Editing a nanobody against a MerR family regulator

The target is a MerR family transcriptional regulator from Enterobacterales.

Target sequence: MAYYSIGDVAERCGINPVTLRAWQRRYGLLKPQRSEGGHRLFDEEDIQRIEEIKRWISNGVPVGKVKALLETTSQDTQDDWNRLQEEDDVNSSYG

Starting nanobody, the binder, numbered sequentially: EVQLVESGGGVVQPGGSLRLSCVASRILYDKDIMAWYRQTPGNQRDWLATITSGDRTNYADSVKGRFTVSRDNAKNTVYLQMNSLRPEDTALYYCRDMKRGYWGQGTLVTVSS

All structures here are computed rather than measured, and each effect comes from comparing predicted interfaces.

1. What does T52S do in the binder's CDR2? Predicted affinity decreases. Thr52 hydrogen-bonds to the target's Thr72, including its backbone, whereas the mutant has no reliable binding pose. Serine keeps the hydroxyl, so threonine's methyl group may help position it.

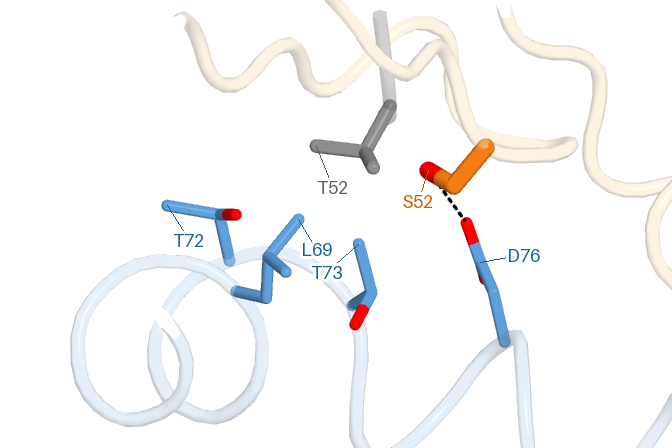
T52S near target Leu69, Thr72 and Thr73, with the old side chain gray, the new one orange and target residues blue. These views use one predicted model apiece and draw its polar contacts as dashes; the text goes by what most predictions agree on, which may be fewer bonds.

2. How do I33W in CDR1 and R56H in CDR2 fare together? The pair is predicted to be harmful. Ile33 rests against the target's Trp56, Thr77 and Trp81, while the binder's Arg56 touches target Thr72 and hydrogen-bonds to its backbone. With both rings introduced, the placement becomes uncertain, and neither edit can be singled out.

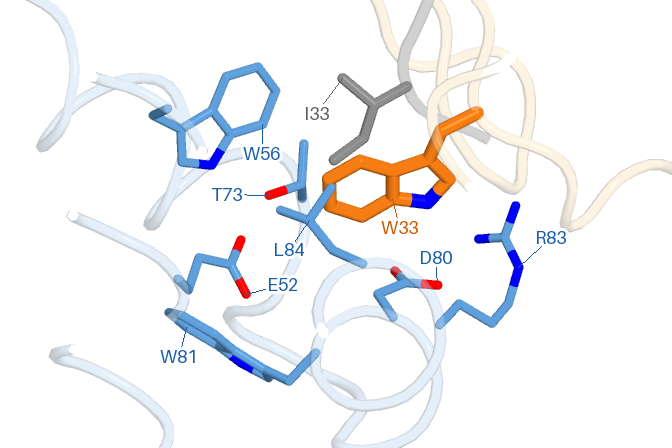
I33W among target Trp56, Asp80 and Trp81.

3. What about I33Q alone? This edit is predicted to be deleterious. Isoleucine's contacts with target Trp56, Thr77 and Trp81 give way to an uncertain pose. A polar amide is probably a poor partner for this largely aromatic patch.

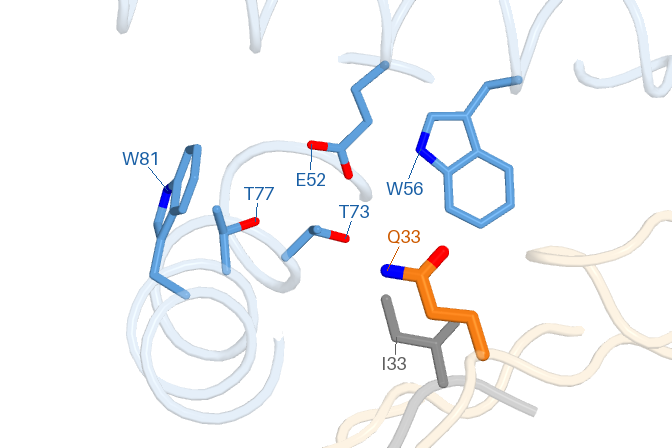
I33Q beside target Trp56, Thr77 and Trp81.

4. What happens with T52R plus R96Q in CDR3? Predicted affinity decreases. In the parent sequence, Thr52 hydrogen-bonds to target Thr72 and Arg96 to target Asn59. The mutant cannot be placed reliably, so either crowding at 52 or lost reach at 96 could be responsible.

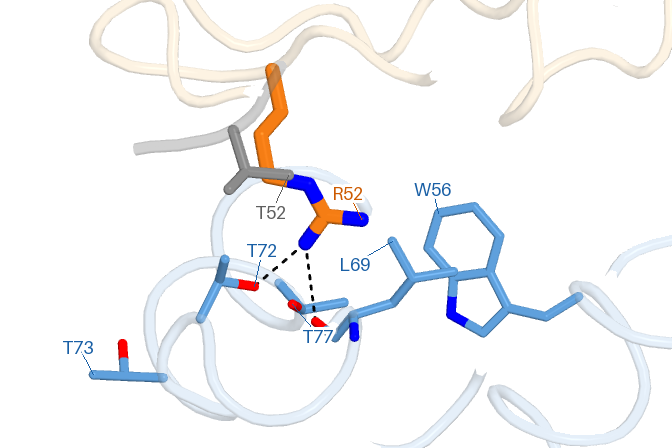
T52R near target Trp56, Leu69 and Thr72.

5. How does CDR2 respond to T50V with R56N? Predicted affinity increases greatly, and this mutant becomes the parent sequence. Val50 only grazes target Trp56 and Leu69, against which Thr50 packed. Asn56 still touches target Thr72 but lacks arginine's backbone hydrogen bond. These sparser contacts do not explain the gain, and neither edit is tested alone.

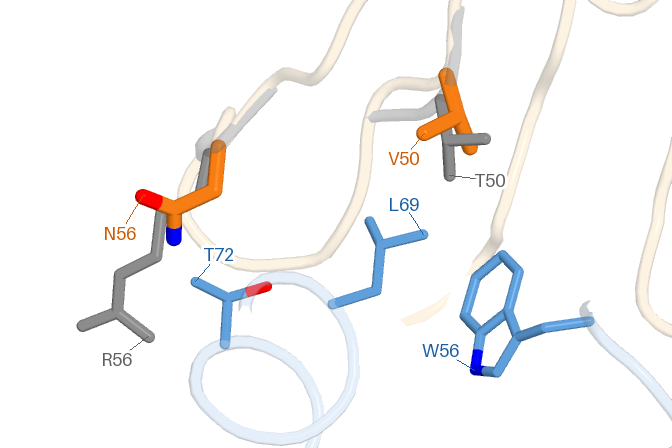
T50V and R56N with target Trp56, Leu69 and Thr72.

6. What follows from T52A and Y59G in the same loop? Together they are predicted to be harmful. Thr52 now lies against target Thr73, which alanine hardly reaches. Gly59 keeps the backbone hydrogen bond from Tyr59 to target Lys65. Lost packing or a more flexible loop could account for the decline.

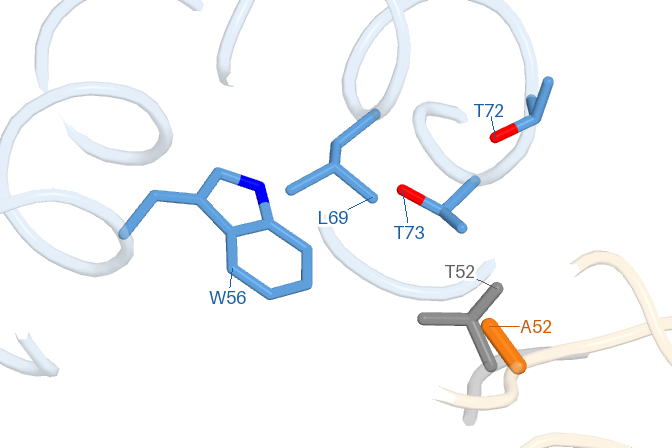
T52A near target Thr72 and Thr73.

7. How does Y59L combine with R100F in CDR3? Predicted affinity decreases sharply. The parent sequence has Tyr59 bonded through its backbone to target Lys65, and Arg100 lying against target Leu84. Phenylalanine might seem a natural partner for leucine, but the mutant has no dependable pose, and the two effects cannot be separated.

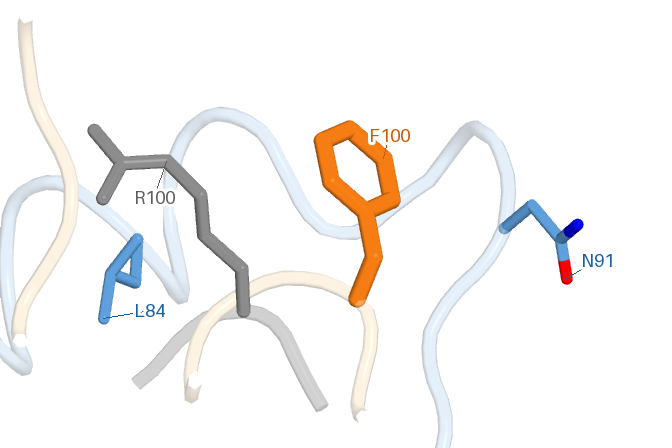
R100F with target Leu84 and Asn91.

8. What do S53H and N58M do in CDR2? The pair is predicted to be neutral and is not carried forward. His53 trades serine's hydrogen bond to the backbone of target Thr72 for packing against Thr73. Met58 keeps asparagine's contact with target Leu69 and also reaches Lys65. Gains and losses may cancel.

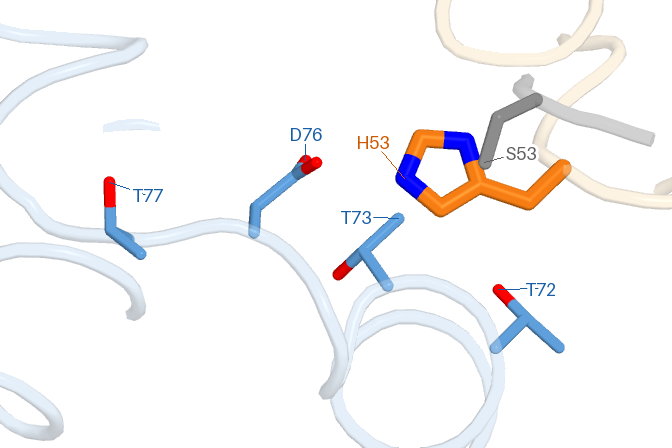
S53H beside target Thr72, Thr73 and Thr77.

9. What if N56Q is paired with M98Y in CDR3? The combination is predicted to be very deleterious. Asn56 touches target Thr72, and Met98 fits against target Trp56 and Asn59, but the mutant's position is unresolved. Both edits add bulk, which either site may lack room for.

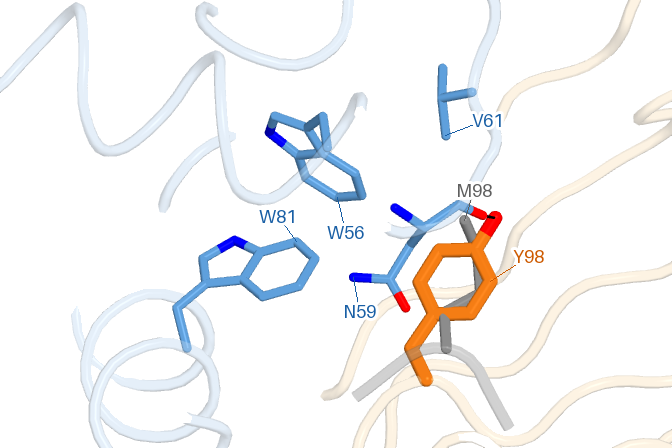
M98Y among target Trp56, Asn59 and Trp81.

10. How do T52M and K99D in CDR3 affect the interface? Predicted affinity decreases steeply. Thr52 contacts target Thr73, and Lys99 lies along target Asp80, Trp81 and Leu84; the mutant yields no trustworthy pose. Aspartate would put a negative charge near Asp80, though the methionine may contribute too.

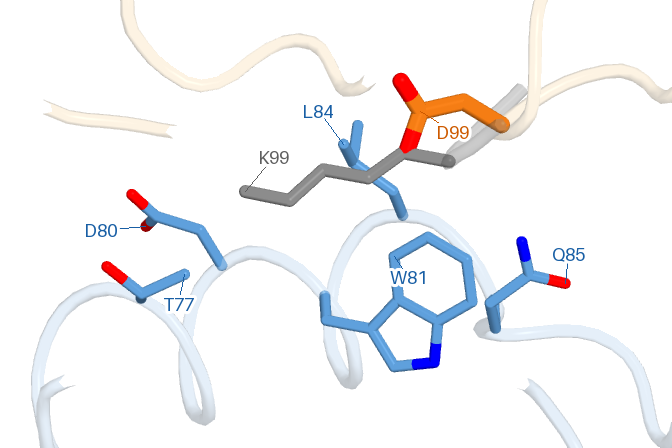
K99D near target Asp80, Trp81 and Leu84.

11. What is the effect of V50E with Y59V? They are predicted to be very harmful. Val50 sits at the edge of target Trp56 and Leu69, and Tyr59 makes its backbone bond to target Lys65. No convincing pose remains. A charge beside that hydrophobic surface is plausibly costly, but losing tyrosine may also matter.

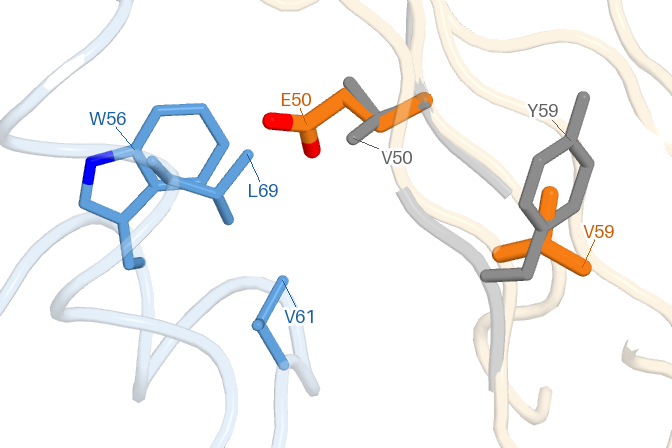
V50E and Y59V laid onto the parent sequence's pose, with target Trp56, Val61 and Leu69.

12. What does S53N do by itself? It is predicted to be highly beneficial, and joins T50V and R56N in the parent sequence. Serine hydrogen-bonded to the backbone of target Thr72. Asparagine instead nestles against target Thr73 and Ser74, hydrogen-bonding to the Ser74 backbone and to Thr77, while the binder's Asn56 picks up a bond to the Thr72 backbone. An amide that both donates and accepts hydrogen bonds seems well matched to this polar stretch.

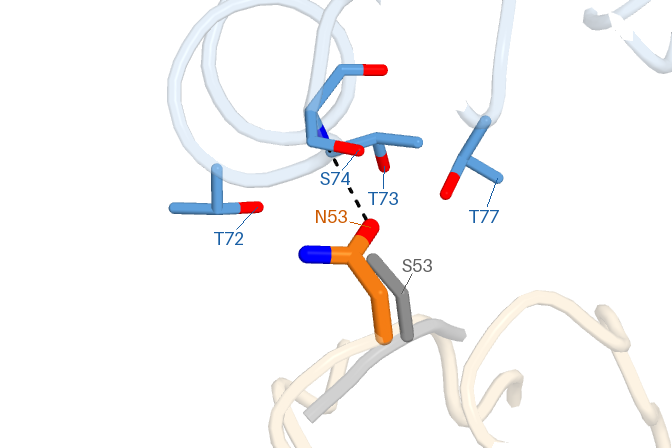
S53N with target Thr72, Thr73, Ser74 and Thr77.

13. What about K99N on its own? Predicted affinity decreases greatly. Lys99 now forms a salt bridge with target Asp80 as well as lying along Trp81 and Leu84, whereas the mutant cannot be docked with confidence. Asparagine, like the earlier aspartate, lacks both the positive charge and the long hydrocarbon stem that probably suit this site.

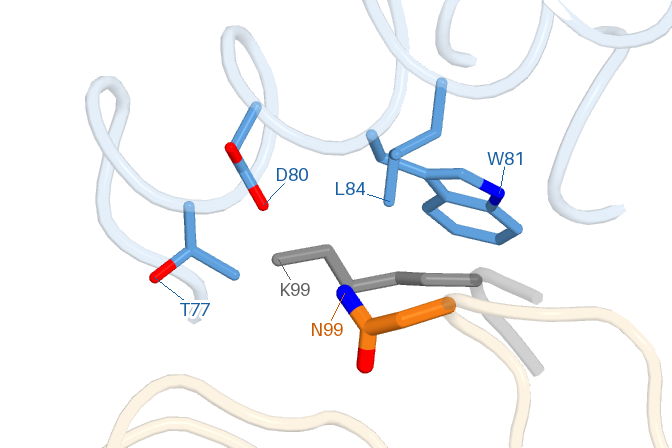
K99N laid onto the parent sequence's pose, near target Asp80, Trp81 and Leu84.

14. How does N58T fare? The edit is predicted to be harmful. Asn58 touches target Leu69; threonine adds Lys65, and the binder's Val50 gains packing against target Trp56. These added contacts leave the decline unexplained.

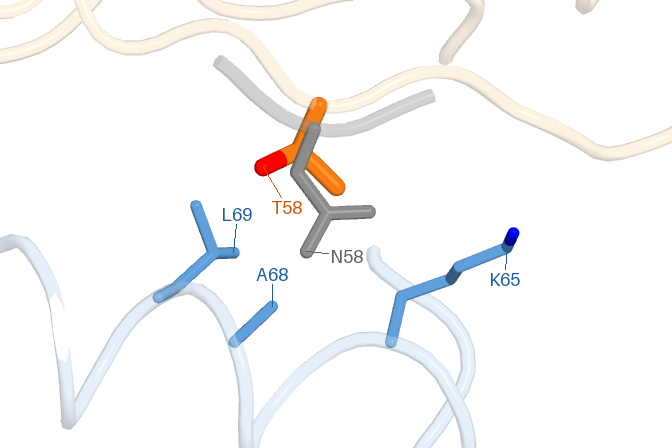
N58T beside target Lys65, Ala68 and Leu69.

15. What comes of I33L together with N56S? Predicted affinity decreases markedly. Leu33 keeps isoleucine's partners, target Trp56, Thr77 and Trp81, but Ser56 loses the backbone bond to target Thr72 and scarcely contacts it. Elsewhere, Asn53 lets go of target Ser74, while Lys99 leaves target Trp81 and approaches the like-charged Arg83. Either edit could cause this wider shift.

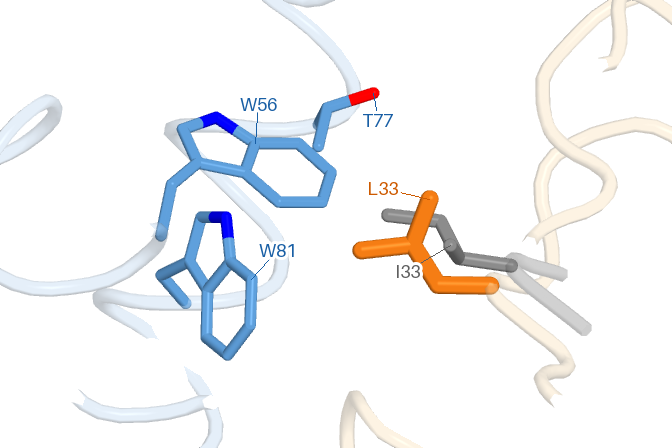
I33L against target Trp56, Thr77 and Trp81.

16. And N58V? It is predicted to be strongly deleterious. Valine extends asparagine's contact with target Leu69 to Lys65 and Ala68, but Asn53 loses its hold on target Ser74 and gains a bond to the Thr72 backbone. Valine and threonine both branch close to the main chain, which may sit poorly here; unbranched methionine was tolerated alongside S53H.

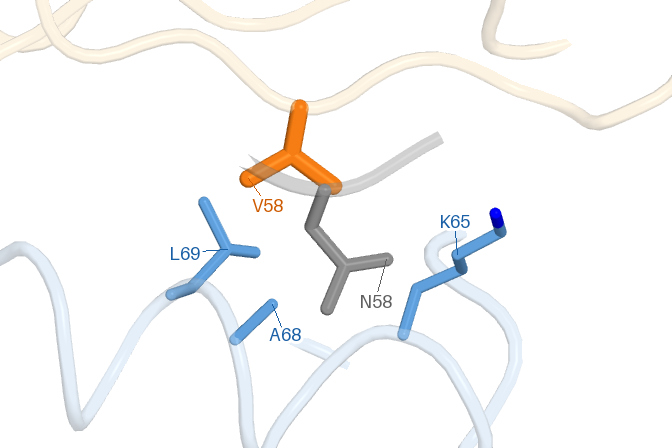
N58V beside target Lys65, Ala68 and Leu69.

17. What does T52M do without a second edit? Predicted affinity decreases sharply. Where threonine touched target Thr73, methionine reaches Trp56, Leu69 and Thr72. Its neighbor Asn53 loses contact with target Thr73 and its hydrogen bonds to Ser74 and Thr77. The longer side chain appears to gain packing at the expense of that polar network.

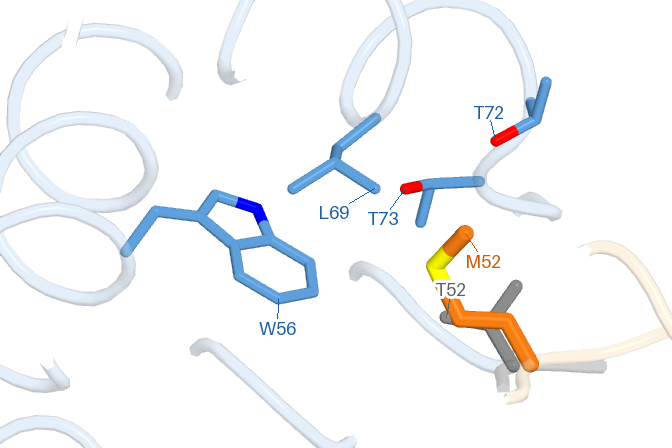
T52M among target Trp56, Leu69, Thr72 and Thr73.

18. How do K31P in CDR1 and Y59H fare? The pair is predicted to be very harmful. Lys31 forms a salt bridge with target Asp76, and Tyr59 bonds through its backbone to target Lys65; the mutant's pose is uncertain. Proline removes the charge and constrains the loop, but histidine's share is unknown.

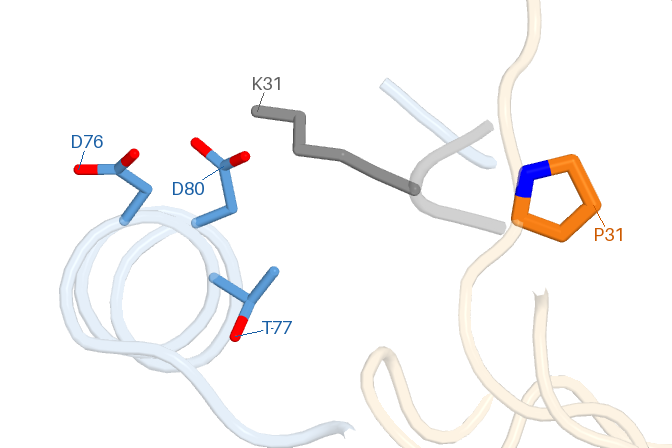
K31P near target Asp76, Thr77 and Asp80.

The best design overall is mutant 12, carrying T50V, S53N and R56N. Its modelled interface is confident, and its predicted affinity is far higher than the starting nanobody's.

Final sequence: EVQLVESGGGVVQPGGSLRLSCVASRILYDKDIMAWYRQTPGNQRDWLAVITNGDNTNYADSVKGRFTVSRDNAKNTVYLQMNSLRPEDTALYYCRDMKRGYWGQGTLVTVSS

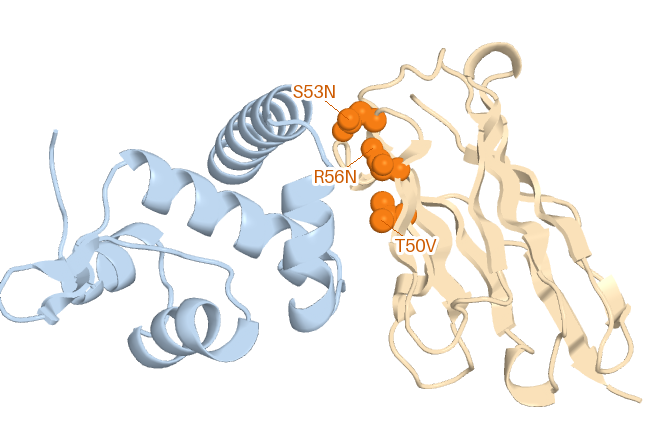
The whole final complex, with the target pale blue, the binder pale orange and the side chains changed by T50V, S53N and R56N as orange spheres.

Against the target's polar stretch from Thr72 to Thr77, the predictions favor compact hydrogen-bonding side chains in CDR2: Asn53 most clearly, with Thr52 beside it and Asn56, which arrived together with Val50. The hydrophobic surface of target Trp56, Leu69 and Trp81 is met by the binder's nonpolar Ile33, Val50 and Met98. Target Asp76 and Asp80 pair with the long, positive Lys31 and Lys99.

Further modelled support comes from the binder's Arg96 at target Asn59, Arg100 at target Leu84 and Tyr59 at target Lys65, though these are only edited in pairs. In the unedited framework, Tyr37 bonds to the backbone of target Asn59, Trp47 covers target Val61, Pro62 and Lys65, and Asp61 forms a salt bridge with that lysine.

The predictions argue against shrinking or enlarging the binder's Thr52, placing a polar amide at 33, using threonine or valine at 58, and giving up the lysine at 99. They favor keeping the hydrogen bonds around Asn53 over adding packing that disturbs them.